# Side chains at a minibinder's interface with RecX

A tryptophan in a loop, neighbored by a helix bearing small residues and leucines, marked this site on the regulatory protein RecX from Ralstonia nicotianae. The binder was an 85-residue miniprotein. All structures and effects described here were computed, not measured.

Target sequence: MALPRQPLSLKARALGYLSRREHSRAELRRKLAPHAESVDEVEALLDWLEGENWLSNTRFAESVVHRRASRYGTARLMQELKTHELGDDALGEVKAQLQASEMARAKAVWERRFGRPPADMAERAKQVRFMVARGFSRAVVSRIIQGADALLDDGDEPV

Starting binder: MTRKEMRKRLKELLKEKRYDEFRELLKELIEAIDPEDPSPTIKYEKSQLKHRYYLYLKRAEVGGSDADLKYLAEYFEKEVEEEEQ

Modelled complex:
């Protein structure tokens, strides 16, 4: 019979998660709880990780924005971040940052995926559905599509 | 010793299972990474790689698995390619 794998300590497991990517305190708590002897053990470890700057809600939020903001709108990113107990001030600051860049980010996504105004109402609905599913606001999406239609109206009838 | 030479030496030490020398040279490499960059995106990525290198070193010191050390060696190669001098 083969020997079992040596079990990881709670600390080794936590450092393993963090070495792969940033985590929020809440996310790491949820991952560690099934492997801990007590709630106090988890909280003490989380306090130590934060005190050593290995764990940071701020860096976690920055990592989510860095990885996903070029592909997703504010609403979808905020939905993800809200599950992480970051606090109202931190969430508000991230939301304001994302809202300020949303038009530019949405335009880049729209240009990359479609690149031309919709030819008919069915295509318009498809473009709107795609953009809204990625979390861009309808107001932003409507302005991008309306701006593209204005370019066509400059010299030709819509197809 | 250049950072590229340090990384090659680190891979040699890992293959030879000379872990104490590996850890000491890795600490030198981590300290040699300068995360500053005119590009905010590259600055962020360098800072994150340095931070993850150090966390992975701490994990390897606690757990010590060959898989952890191989993963860390792969980070060295990628960091060399991105900071080529």

Each design was made from, and compared with, the best one so far, called the reference.

## The tryptophan loop and neighboring helix

The first design placed H51R in binder helix 3. The starting complex could not be modelled reliably, so the contacts of His51 were unknown. The substitution seemed favorable to predicted binding and gave the new reference. Arg51 formed a salt bridge with target Glu22 and a hydrogen bond to the backbone of target Trp54. These may have helped settle the pose, despite the like charge of target Arg59 nearby.

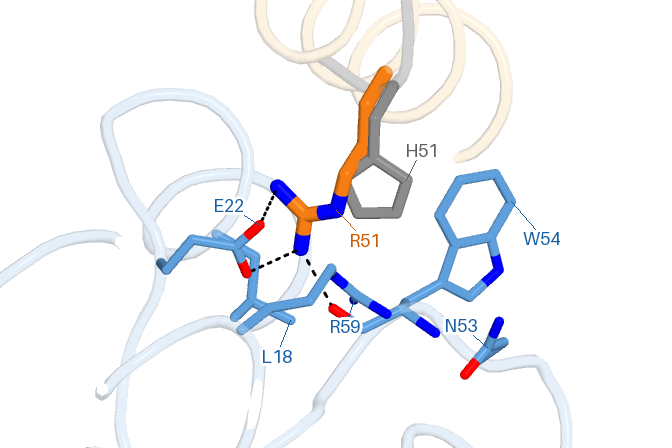
H51R, with the old side chain gray, the new one orange, and target residues including Glu22, Trp54 and Arg59 blue. Dashes in these pictures mark polar contacts in a single prediction; the text goes by what most predictions agree on, which may be fewer bonds.

Y56I and R59L changed binder Tyr56, which lay against target Ser19, and binder Arg59, which covered target Leu15 and Gly16. With this pair, predicted affinity rose, and both were kept. Ile56 still touched Ser19, while Leu59 met target Ala12 and Leu15. Leucine plausibly suited that nonpolar patch better than a charged side chain, although neither substitution was tested alone.

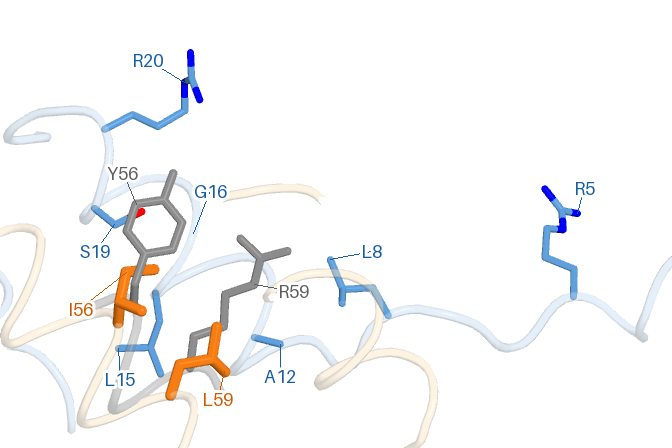
R59L and Y56I beside target Ala12, Leu15, Gly16 and Ser19.

L55V shortened a binder leucine resting on target Leu18, Ser19 and Trp54. The prediction was neutral, and the reference stood. Valine retained those partners and added target Leu15, although binder Arg51 lost its salt bridge. Gains and losses may have balanced.

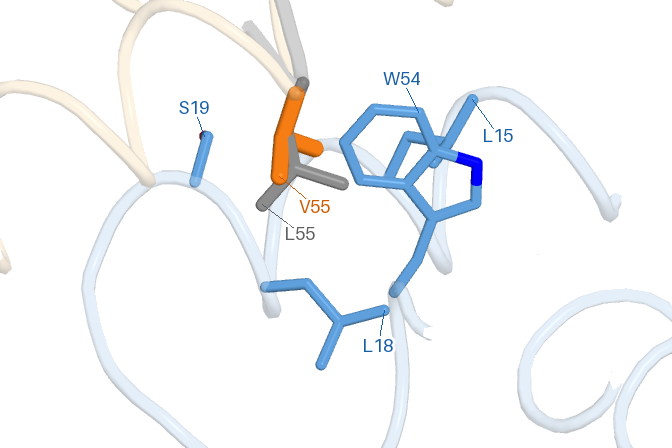
L55V among target Leu15, Leu18, Ser19 and Trp54.

K58I replaced a lysine lying against target Trp48 and Trp54, while Y75E, in binder helix 4, replaced a tyrosine that grazed target Ser19. Together they appeared strongly favorable to predicted binding and entered the reference. Ile58 touched target Leu15 and Trp54, and Glu75 sat loosely near target Gly16, Ser19 and Arg20. Binder Tyr71 gained contact with target Ala12 and a hydrogen bond to the backbone of target Arg13, suggesting that helix 4 had seated better.

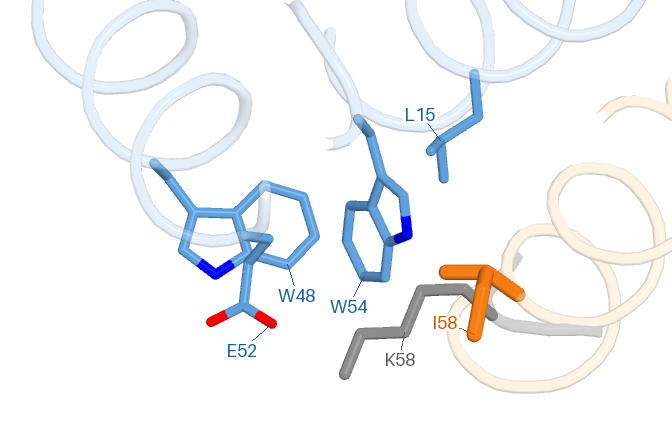
K58I near target Leu15, Trp48 and Trp54.

## The polar flank and the tryptophan pair

Y44S and Q48R altered binder Tyr44, which leaned on target His66, and Gln48, which hydrogen-bonded to target Glu22. With these substitutions, computed affinity fell sharply, and both were discarded. Neither new side chain held a lasting contact, even though arginine could in principle pair with glutamate. Losing the original interactions probably loosened this end of helix 3.

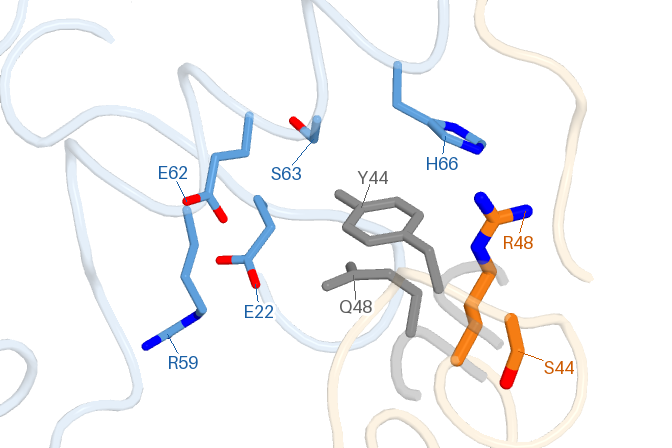
Y44S and Q48R with target Glu22, Ser63 and His66.

I58K restored lysine where isoleucine had touched target Leu15 and Trp54, and K78A removed a lysine that only brushed target Arg20. The computed verdict was slightly favorable, and this design became the reference. Lys58 spanned target Leu15, Trp48 and Trp54, whereas Ala78 had no stable partner. Lysine's long chain and positive tip can suit aromatic rings, but its share of the gain was unresolved. Since isoleucine proved dispensable, Y75E seemed the likelier source of the earlier large gain.

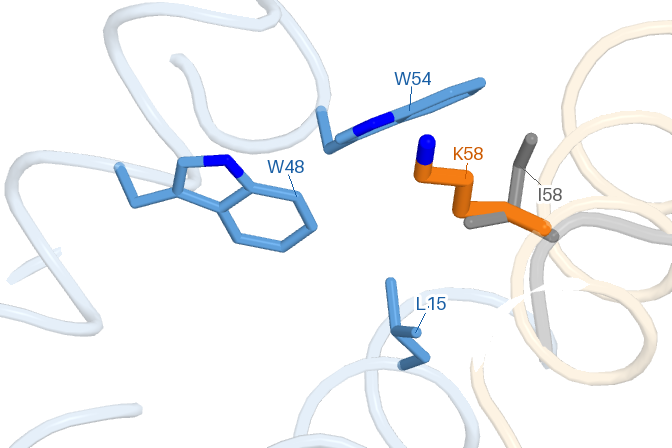
I58K beside target Leu15, Trp48 and Trp54.

R51H came with E79L. Binder Arg51 had paired with target Glu22 and bonded to the target backbone at Asn53 and Trp54, while binder Glu79 had skimmed target Ser19. The combination seemed slightly favorable to predicted binding and was carried forward. His51 rested on Trp54 and hydrogen-bonded to target Arg59, and Leu79 made no persistent contact. Binder Arg52 gained hydrogen bonds to the target backbone at Ser19 and Arg20. Arginine's early advantage at position 51 may have depended on its surroundings, or E79L may have offset its loss.

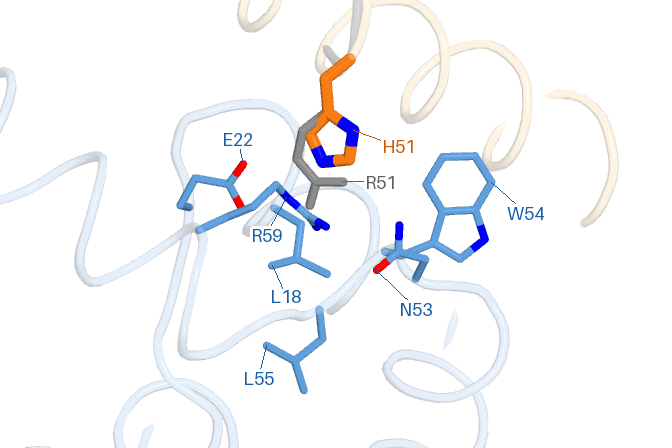
R51H near target Glu22, Asn53, Trp54 and Arg59.

Y44M exchanged the ring lying on target His66 for a flexible side chain. With it, predicted affinity dropped, so tyrosine stayed. Met44 found no steady partner, binder Glu45 lost its packing against His66, and binder Gln48 let go of target Glu22. The ring apparently supported its neighbors' contacts as well as its own.

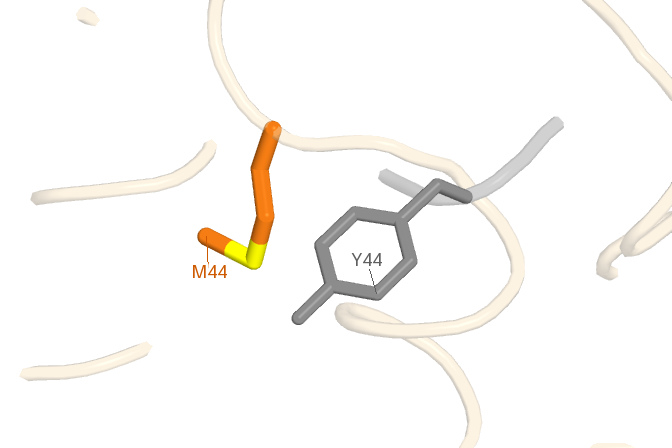
Y44M, with the earlier binder superimposed on the new pose and no target residue within drawing range.

T41Q and H51D changed a threonine touching target His66 and the histidine contacting target Trp54 and Arg59. The prediction was unfavorable, and neither was kept. Gln41 hydrogen-bonded to His66, but Asp51 scarcely reached Trp54, and binder Gln48 lost target Glu22. Reduced packing or repulsion between Asp51 and Glu22 could have contributed, though T41Q was not ruled out.

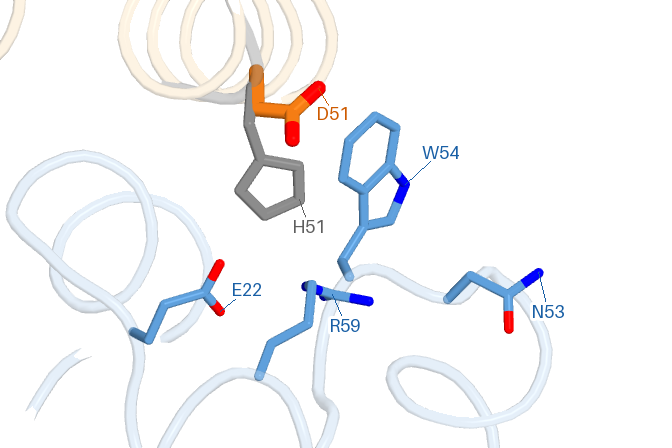
H51D with target Glu22, Asn53, Trp54 and Arg59.

H51N replaced the same histidine, while L55T replaced the leucine on target Leu18, Ser19 and Trp54. The pair seemed inconsequential for modelled binding, leaving the reference unchanged. Asn51 made only glancing contact with target Glu22 and Arg59, and Thr55 met target Leu15, Leu18 and Ser19. Threonine, branched like valine, perhaps filled enough of the same space.

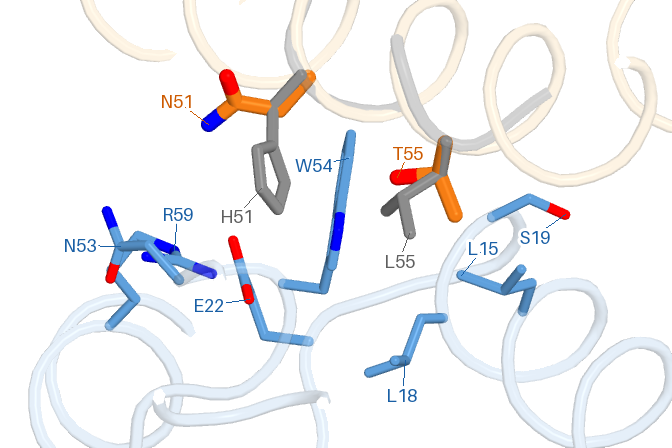
L55T and H51N near target Leu18, Ser19, Glu22, Trp54 and Arg59.

## Around target Gly16 and Trp54

E75Q removed the charge from a binder glutamate that by then lay on target Gly16 and formed a salt bridge with target Arg20. Predicted affinity stayed about where it was, and so did the reference. Gln75 kept the Gly16 contact without the bridge. Any earlier benefit at this position therefore probably owed more to replacing bulky tyrosine than to adding charge.

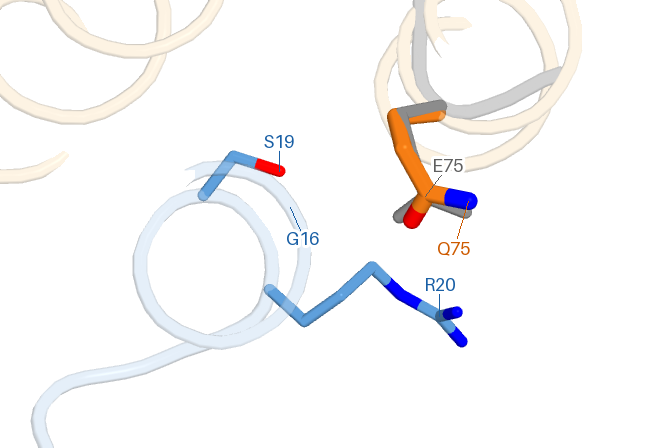
E75Q beside target Gly16, Ser19 and Arg20.

H51F and Y54K changed binder His51 and Tyr54, both resting on target Trp54, with the histidine also bonded to target Arg59. The computed effect was negligible, and neither was adopted. Both replacements still touched Trp54, and Phe51 lay against Arg59, suggesting that packing could stand in for the hydrogen bond.

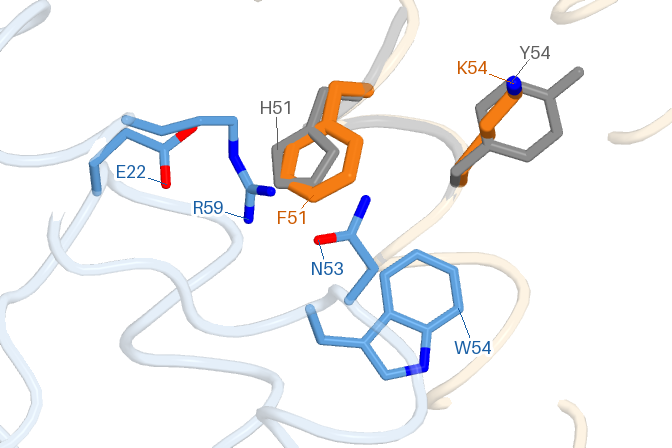
H51F and Y54K around target Asn53, Trp54 and Arg59.

V62Y enlarged a valine touching target Lys11, and Y71W enlarged a tyrosine covering target Leu8, Ala12, Arg13 and Gly16. They appeared to make little difference to predicted binding, so the reference remained. Tyr62 additionally reached target Leu15, Trp48 and Trp54, and Trp71 reached target Tyr17. Binder His51, however, lost its contacts, possibly cancelling the value of the broader coverage.

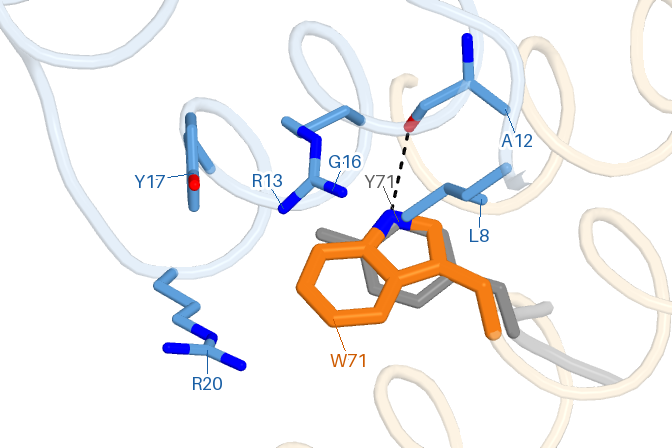
Y71W over target Leu8, Ala12, Arg13, Gly16 and Tyr17.

## Along binder helix 3

Y54K was next paired with L55A. Both original side chains touched target Trp54, and the leucine also met target Leu18 and Ser19. With this pair, modelled affinity fell, and the design was set aside. Lys54 and Ala55 still reached Trp54, but alanine lost Leu18. Because Y54K had been tolerated in another pairing, an undersized residue at position 55 was the likelier cause.

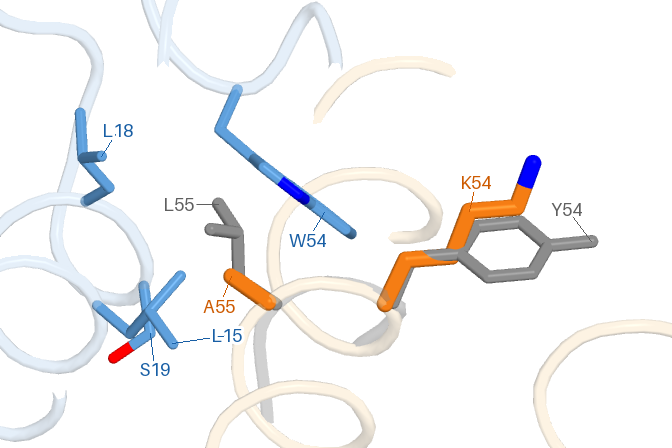
L55A and Y54K with target Leu15, Leu18, Ser19 and Trp54.

Q48W replaced the glutamine bonded to target Glu22, and L59V shortened the leucine on target Ala12 and Leu15. The prediction was strongly unfavorable, and both were dropped. The new tryptophan lay against target Arg21 and Glu22 without the hydrogen bond, while Val59 no longer reached Ala12. Binder His51 and Arg52 also lost hydrogen bonds. Either substitution could have disturbed the seating of the helix.

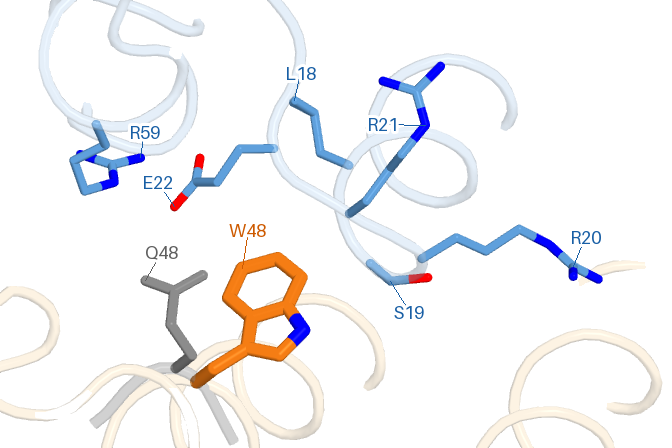
Q48W near target Arg20, Arg21 and Glu22.

Y44A removed the ring on target His66, and K58L replaced the lysine across target Leu15, Trp48 and Trp54. Together they seemed unfavorable to predicted binding and were not retained. Leu58 kept the lysine's partners, but Ala44 hardly reached His66, and binder Gln48 again lost target Glu22. The resemblance to Y44M pointed toward the missing tyrosine.

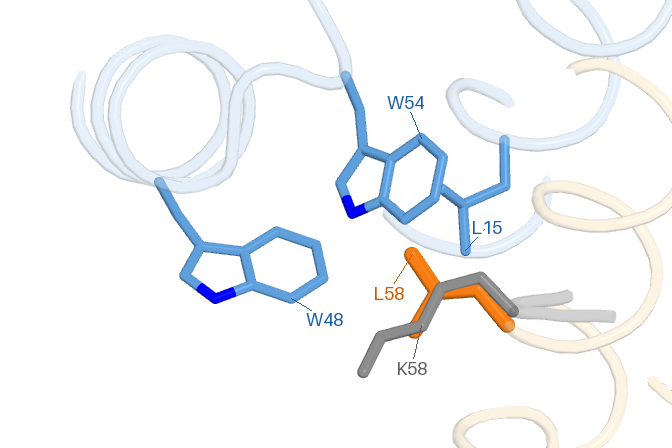
K58L beside target Leu15, Trp48 and Trp54.

## The whole interface

The best design carried Y56I, R59L, Y75E, K78A and E79L, with positions 51 and 58 back at their starting residues. It ranked far above the start, with a confidently predicted interface.

Final binder: MTRKEMRKRLKELLKEKRYDEFRELLKELIEAIDPEDPSPTIKYEKSQLKHRYYLILKLAEVGGSDADLKYLAEEFEALVEEEEQ

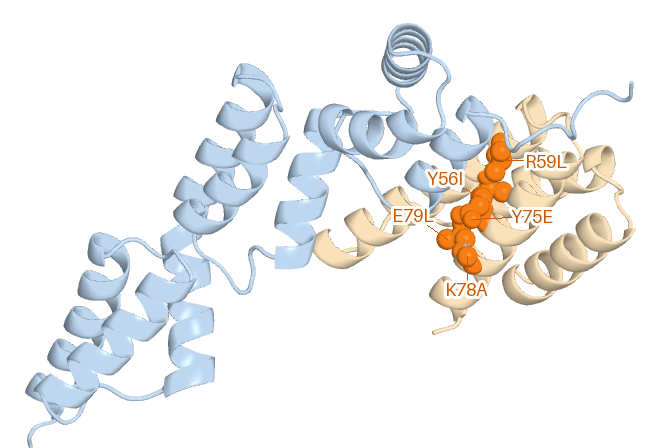
The final complex, with the target pale blue, the binder pale orange, and side chains differing from the start as orange spheres.

The predictions favored a binder whose helix 3 combined nonpolar packing with specific polar contacts. Binder Leu55, Ile56 and Leu59 covered the target helix from Ala12 to Ser19, and Lys58 lay across the two target tryptophans. Position 55 accepted valine or threonine, and position 51 accommodated several non-acidic side chains. On the flank, the models preferred tyrosine at binder position 44 against target His66, and glutamine at 48 bonded to target Glu22. In helix 4, they favored an aromatic ring at 71 and glutamate or glutamine at 75, both over target Gly16.

The predictions argued most directly against replacing binder Tyr44. Paired substitutions also cautioned against arginine or tryptophan at 48, aspartate at 51, alanine at 55 and valine at 59, while extra bulk at 62 and 71 brought no predicted benefit.